Q: The target is a bacterial anti-sigma factor antagonist: MEMTILRRNDRNGVVVAFLKGIVDGESAQMFEKKIIDLIAQEDKFFIINMSETEYITSAGLRSFLVIGKLLRGRRGRIAVSNFNESVGEVFKMMNFDSLFAMYTTEEEALGAICSPGPETTVY

The starting design is a 92-residue minibinder: SEQEQRLRRILRFLLRQLEMVIEKDRDEQIREVRGMLSQARAVFEEGDFDDSELSRRVRYVFERIERILERRDENIADDLENVIRYIERLLQ

This is the structural model for those sequences.
């Protein structure tokens, strides 16, 4: 799994993380640690762009939950975008659509994060 | 039915996760299998499923996996493959 971090300074400094490949055991830990480090550096608004994510395992799902809980305590937000059908099926099984804000495209996620309003999701 | 689709989704989740974990070492197999069982069982129990034959088969799969984890065998891969084959039959 490869991960790329991009900061959208033109969009209020939102952090966009790109996850390429399969988010499993070791790669889930790398993803989790990287995001936690960014949160410790005061980043609060994240979009996880999954356009190149092939699949996600139980370890990856757990990392999302850890990150979501940490951001909630910091008044941050996390959104997910561009996931494929296989990842979407896993998210639906886990009821992630009630936990995380999900969008078809990164631009939709950016618009939602940059336009303040009440979120109906837990994280 | 909607309940049937949701139960089949749980089974497909377990199947794909087990297929990926078969190639891992024993310690990682145990960690991943424990994680996937916990996640799937929570979804099943929160789902308020009717008592159907498929729902009973899903519960049997959970119990089979739990026994594999409890036995502490040095090699659990063969047992996990048996569970994979069982799930495949349920999904036919």
């Amino acid at each position: 799994m490869e991960m790329t971090i991009l900061r959208r300074n033109d969009r209020n400094g939102v952090v966009v993380a790109f996850l390429k490949g399969i988010v499993d055991g070791e790669s889930a830990q790398m993803f989790e640690k990287k995001i936690i480090d960014l949160i410790a550096q005061e980043d609060k608004f994240f979009i996880i762009n999954m356009s190149e994510t092939e699949y996600i395992t139980s370890a990856g799902l757990r990392s999302f939950l850890v990150i979501g809980k940490l951001l909630r305590g910091r008044r941050g937000r996390i959104a997910v975008s561009n996931f494929n059908e296989s990842v979407g099926e896993v998210f639906k099984m886990m009821n992630f659509d009630s936990l995380f804000a999900m969008y078809t495209t990164e631009e939709e996620a950016l618009g939602a994060i940059c336009s303040p309003g009440p979120e109906t999701t837990v994280y | 039915s909607e309940q049937e689709q949701r139960l089949r989704r749980i089974l497909r989740f377990l199947l794909r996760q087990l297929e990926m974990v078969i190639e891992k070492d024993r310690d990682e197999q145990i960690r991943e299998v424990r994680g996937m069982l916990s996640q799937a069982r929570a979804v099943f129990e929160e789902g308020d499923f009717d008592d159907s034959e498929l729902s009973r088969r899903v519960r049997y799969v959970f119990e089979r996996i739990e026994r594999i984890l409890e036995r502490r065998d040095e090699n659990i891969a063969d047992d996990l493959e048996n569970v994979i084959r069982y799930i495949e039959r349920l999904l036919q």

Where do they meet?

A: The binder's first two helices face a hydrophobic patch of target residues L61, V90, M93 and M94, with I22 and Y55 nearby. The target's I56–A59 stretch offers hydrogen bonds, and its D24, E54, E89 and K92 supply charges. Every structure and effect here is computed, not measured. Each design is compared with the incumbent, the best so far.

Q: Binder Q39, in helix 2, hydrogen-bonds to the target's S58 backbone and packs against S58, L61 and M94. Is Q39F worth synthesizing for tighter binding?

A: No, it is predicted to bind worse, and no reliable complex emerges. Losing the amide's hydrogen bond may contribute.

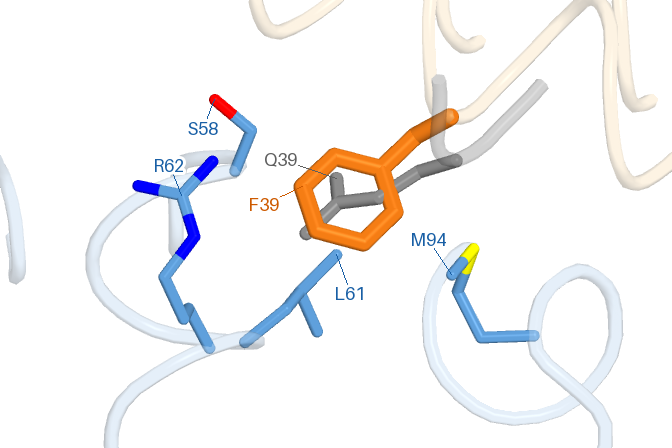
Q39F beside target S58, L61, R62 and M94, with the old side chain gray, the new orange and target residues blue. The close-ups each come from a single predicted structure, whose polar contacts are dashed; the text goes by what most predictions agree on, which may be fewer bonds.

Q: Binder N75 lies in a loop, without steady target contact. Does N75G preserve, improve or reduce binding?

A: Predicted binding improves, making this the incumbent. G75 makes no steady contact either, though binder E32 gains a hydrogen bond to the target's A59 backbone. Glycine may ease the loop's turn, an indirect effect.

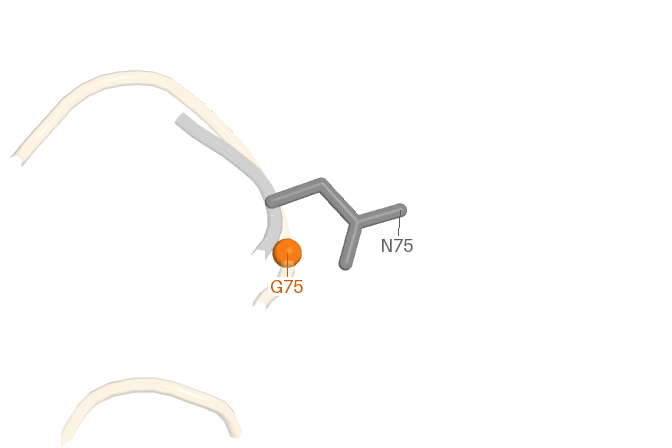
N75G, with no target residue close enough to draw.

Q: Binder M20, in helix 1, rests against target I22 and Y55. Is M20I beneficial, detrimental or neutral?

A: Beneficial in the prediction, so it is carried forward. I20 keeps both partners, and its stiffer, branched side chain may fit them better. Binder Q17 trades hydrogen bonds with Y55 and I56 for one with S58, which binder F13 and M36 now also engage, while E32 loses its bond to T57.

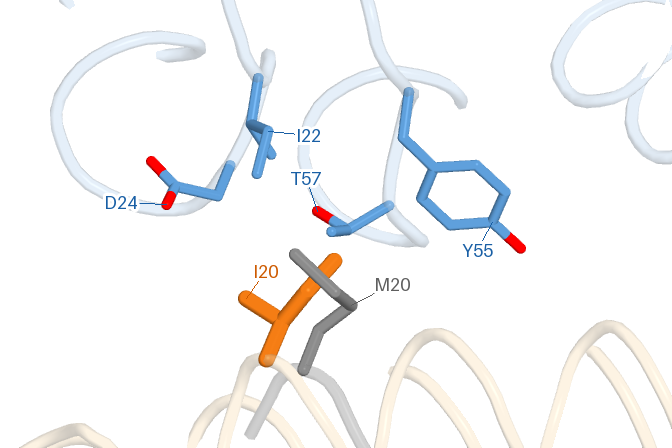
M20I beside target I22, D24, Y55 and T57.

Q: Binder R9, in helix 1, lies against target E89, M93 and the like-charged K92. Would R9F mature affinity?

A: No, predicted affinity erodes sharply. F9 only grazes M93, binder I10 loses M93, and binder R12 loses its salt bridge to E89. Arginine's long, flexible chain apparently suits this charged edge despite K92.

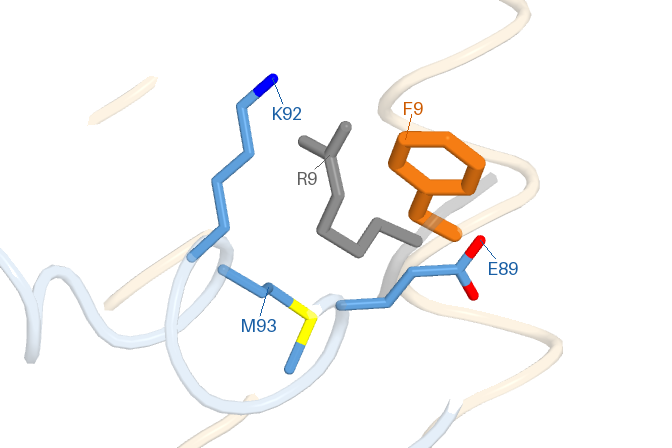
R9F beside target E89, K92 and M93.

Q: Binder R6, early in helix 1, has no steady partner. Is R6Q worth making?

A: Likely yes: it is predicted to bind better and becomes the incumbent. Q6 packs against target M93 and hydrogen-bonds to its backbone, although binder Q39 loses M94. A neutral amide probably settles near K92 more easily than another positive charge.

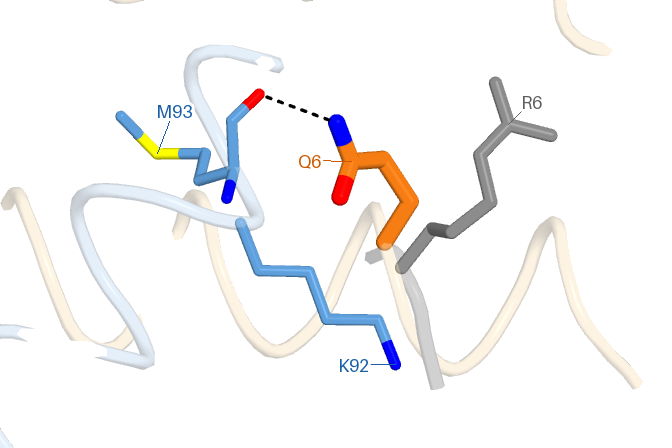
R6Q beside target K92 and M93.

Q: Binder A42, in helix 2, makes no lasting target contact. How does binding fare with A42L?

A: It is greatly reduced in the prediction. L42 finds no partner, binder Q6 loses its packing on M93, and contacts around S58 rearrange. The extra bulk may shift the helices, but the cause is unclear.

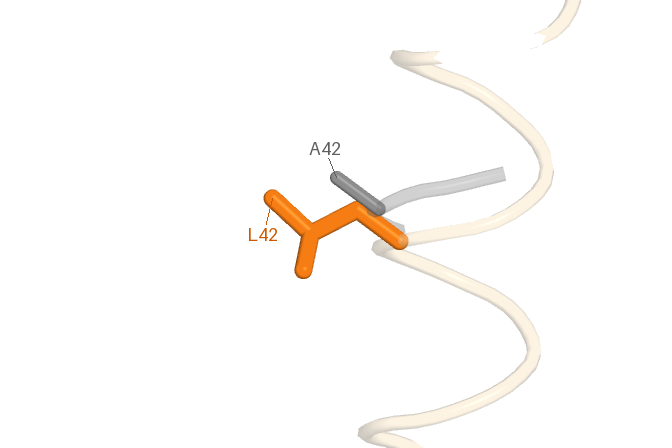
A42L, with no target residue close enough to draw.

Q: In this incumbent, binder Q39 bonds to the target's S58 backbone and touches S58 and L61. Which label fits Q39F here?

A: Neutral, as predicted, so Q39 stays. F39 gives up the hydrogen bond but packs against S58, L61, M93 and M94, which may compensate. The same substitution hurt the starting design, so its effect appears to depend on the surrounding sequence.

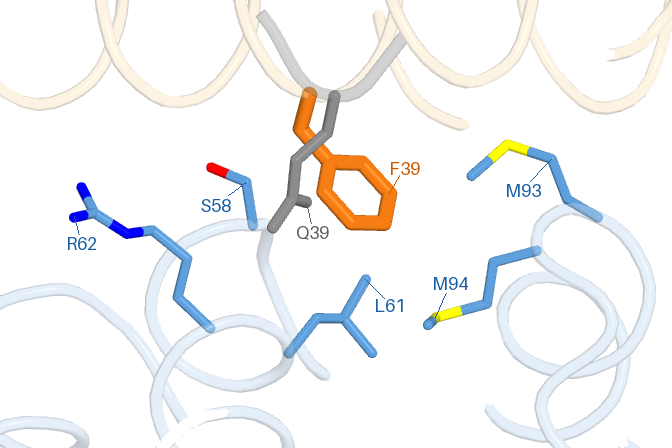
Q39F beside target S58, L61, R62, M93 and M94.

Q: Binder F13, in helix 1, sits against target S58, L61, V90 and M93. Is F13M affinity-maturing?

A: No, predicted affinity falls steeply, with no dependable binding arrangement. Methionine is hydrophobic but probably cannot fill the patch as a broad, rigid ring does.

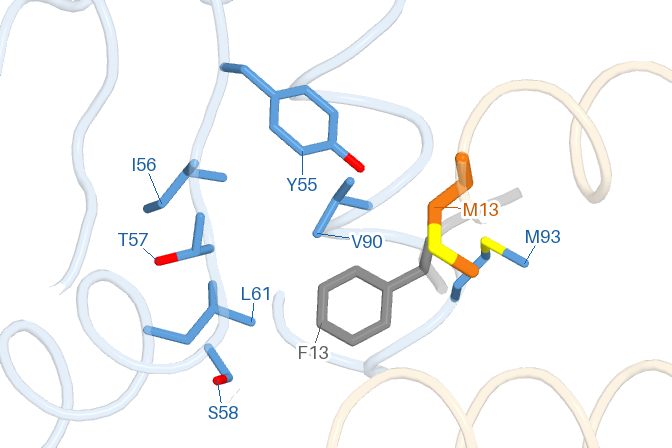
F13M amid target Y55–S58, L61, V90 and M93.

Q: Binder F44, in helix 2, has no steady target contact. Does F44Y merit synthesis?

A: Probably not; predicted binding looks unchanged, and F44 stays. The added hydroxyl finds no target partner, while binder Q39 shifts from S58 and L61 to M94.

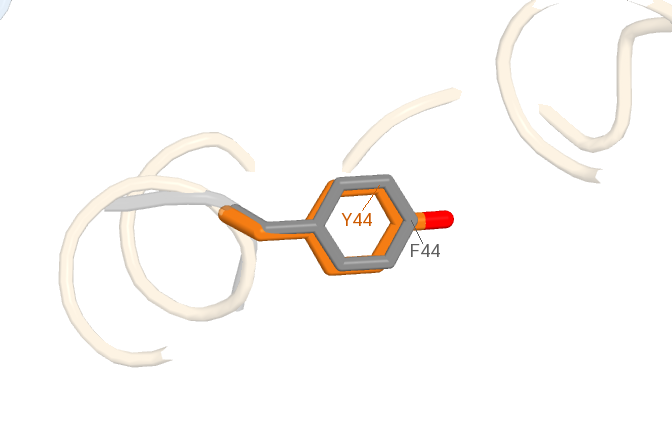
F44Y, with no target residue close enough to draw.

Q: Binder G35, in helix 2, just brushes target S58. Is binding preserved, improved or reduced after G35L?

A: Preserved in the prediction, so the incumbent stands. L35 packs against S58, A59 and R62, but binder F13 and M36 lose their S58 contacts. Gains and losses may cancel.

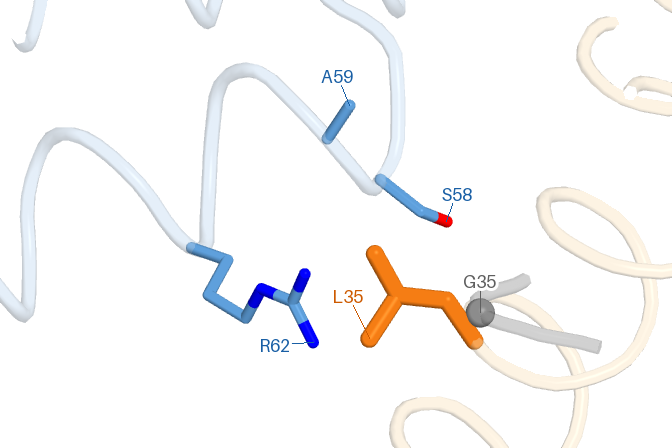
G35L beside target S58, A59 and R62.

Q: Binder I10, in helix 1, leans on target M93. How would you label I10V?

A: Predicted neutral, and I10 is retained. Valine still reaches M93, suggesting that the smaller branched side chain suffices, although binder Q39 loses its S58 hydrogen bond and L61 contact.

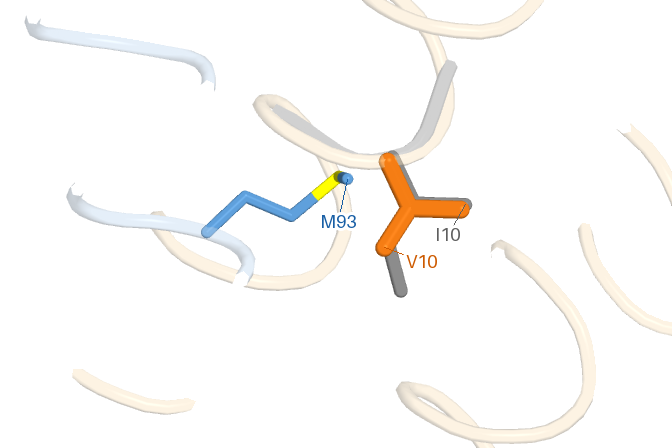
I10V beside target M93.

Q: Binder M36, in helix 2, hydrogen-bonds through its backbone to target S58. Would M36H mature affinity?

A: No, it greatly erodes predicted affinity, and the binder has no reliable placement. Histidine has the same backbone, so that bond alone cannot explain it. A polar ring may fit poorly in this close approach.

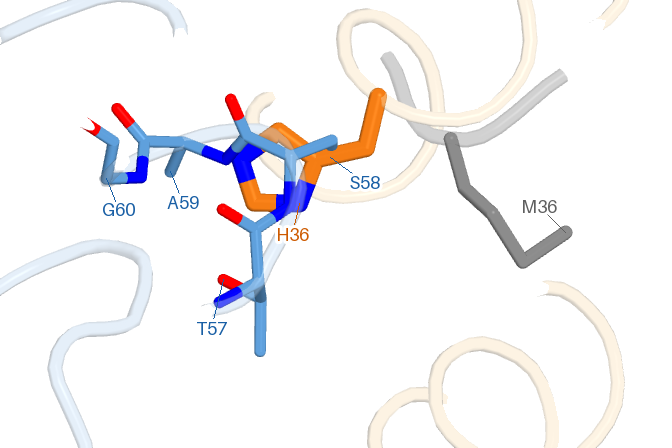
M36H near target T57–G60, with the two designs superimposed.

Q: Binder Q6 packs against target M93 and bonds to its backbone. Is Q6L worth synthesizing?

A: No, it is expected to bind much worse. L6 makes no steady contact, and binder Q17 loses a hydrogen bond to S58. Neither leucine nor arginine holds M93, suggesting that the amide's hydrogen bond secures this position.

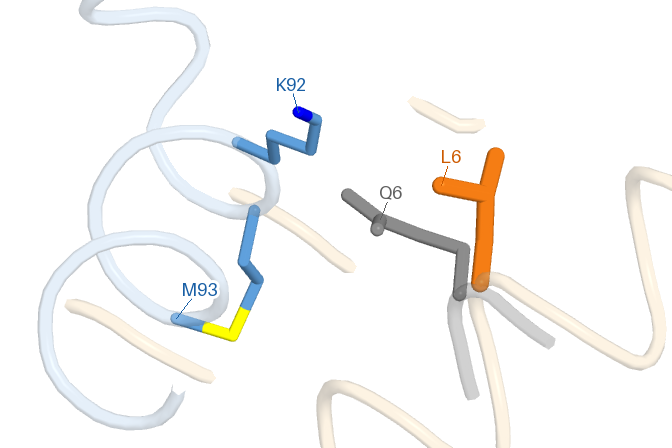
Q6L beside target K92 and M93.

Q: Binder F13 covers target S58, L61, V90 and M93. What does F13R do to binding?

A: Predicted binding is severely reduced, with no trustworthy complex. Burying a charge among hydrophobic side chains is probably costly, on top of losing the ring.

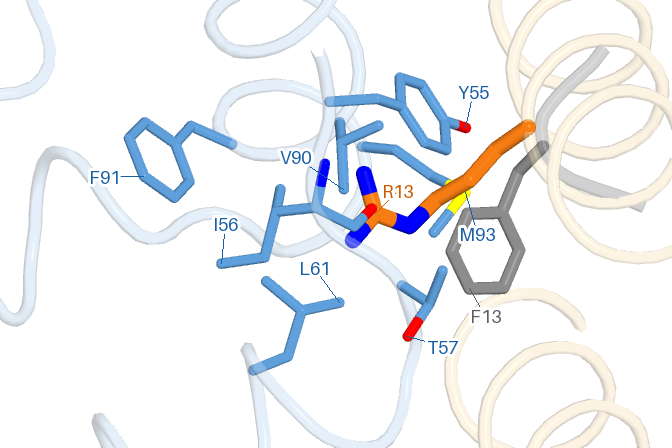
F13R near target Y55–T57, L61, V90, F91 and M93, with the two designs superimposed.

Q: Binder E32, in helix 2, hydrogen-bonds to the target's G25 backbone. Is E32G beneficial, detrimental or neutral?

A: Strongly detrimental in the prediction. G32 has no steady contact, and the binder docks differently. Glycine removes a likely positioning bond and may also loosen the helix.

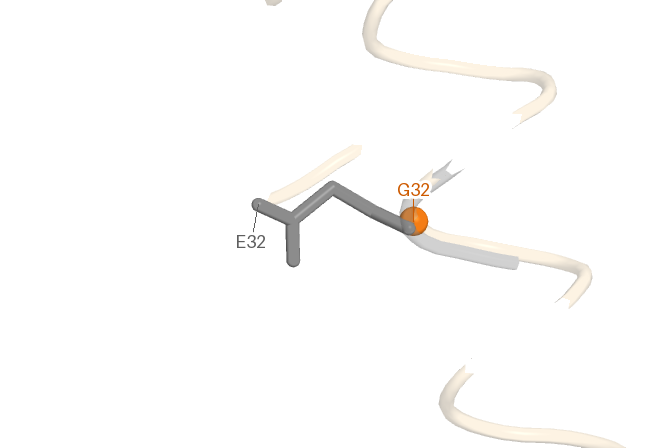
E32G with the two designs superimposed and no target residue close enough to draw.

Q: Would F13Q, replacing the binder's ring against target S58, L61, V90 and M93, be affinity-maturing?

A: No, predicted affinity drops heavily, and the docking becomes uncertain. A polar amide is presumably a poor match for this largely nonpolar surface.

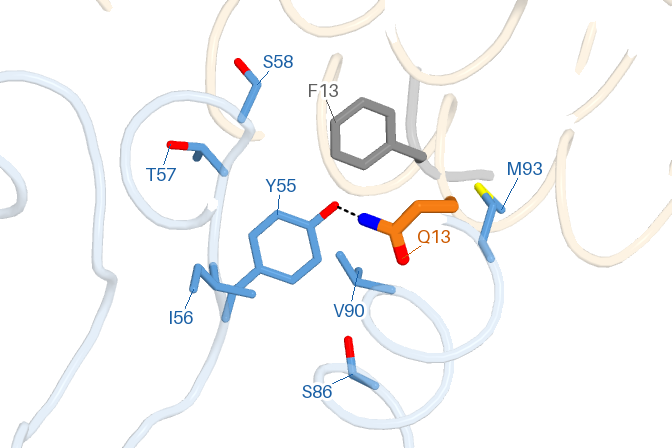
F13Q amid target Y55–S58, S86, V90 and M93.

Q: Is F13S, at that same contact, worth making?

A: No, it is predicted to bind far worse, again without a credible complex. Serine probably leaves the patch unfilled. With methionine, arginine and glutamine also failing, the ring's shape seems to matter as well as its hydrophobicity.

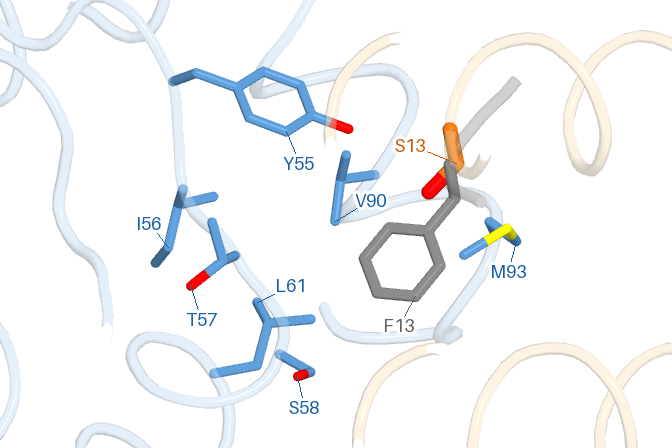
F13S amid target Y55–S58, L61, V90 and M93.

Q: Binder K24, in the loop after helix 1, forms a salt bridge with target D24. Does K24P preserve, improve or reduce binding?

A: Predicted binding is greatly reduced, and no clear docking remains. Proline removes the charge and constrains the backbone; either could be responsible.

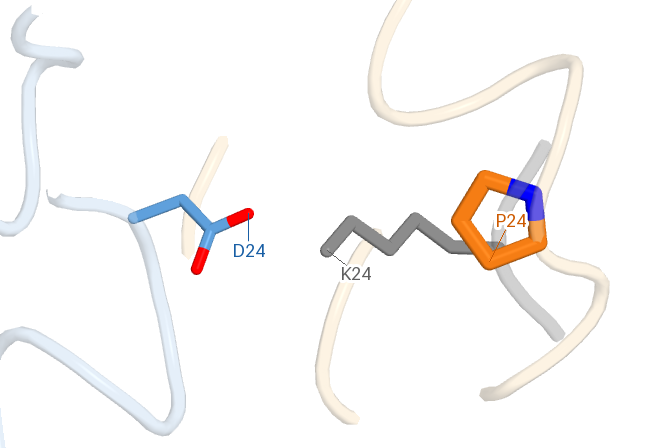
K24P near target D24, with the two designs superimposed.

Q: Binder R16, in helix 1, forms a salt bridge with target E54 and packs against Y55. Which label suits R16M?

A: Detrimental by a wide predicted margin, with no reliable complex. Methionine offers a long chain for packing but cannot pair with E54, suggesting that the charged tip matters.

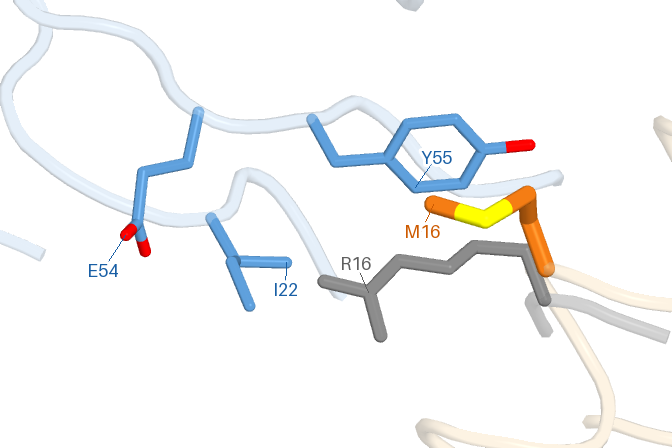
R16M beside target I22, E54 and Y55.

Q: Which design is best overall?

A: The one carrying R6Q+M20I+N75G, which has a confidently modelled interface and is predicted to bind far better than the start: SEQEQQLRRILRFLLRQLEIVIEKDRDEQIREVRGMLSQARAVFEEGDFDDSELSRRVRYVFERIERILERRDEGIADDLENVIRYIERLLQ

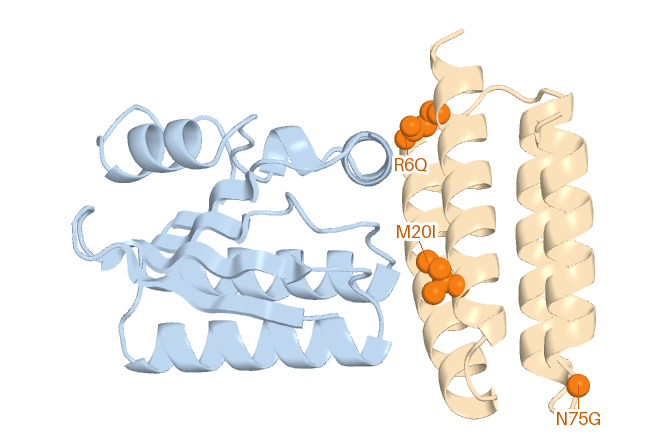
The final complex, with the target pale blue, the binder pale orange and side chains that differ from the start as orange spheres.

Q: What does this target want from a binder?

A: The predictions favor an aromatic ring at binder position 13, against target L61, V90 and M93. Around it, they favor an amide at 6 for the M93 backbone, branched hydrophobic residues at 10 and 20 for M93 and for I22 and Y55, and glycine in the loop at 75.

At the rim, they favor keeping binder R9 along K92 and M93, R16 paired with target E54, K24 with target D24, and E32 bonded to the target's G25 backbone. Binder R12, Q17 and V43 also contribute contacts but are never varied.

They argue against replacing F13 with a flexible, small or charged residue, removing the rim's charges, or introducing leucine at 6 or 42 or histidine at 36. Extra hydrophobic contact at 35 or 39 brings no predicted gain.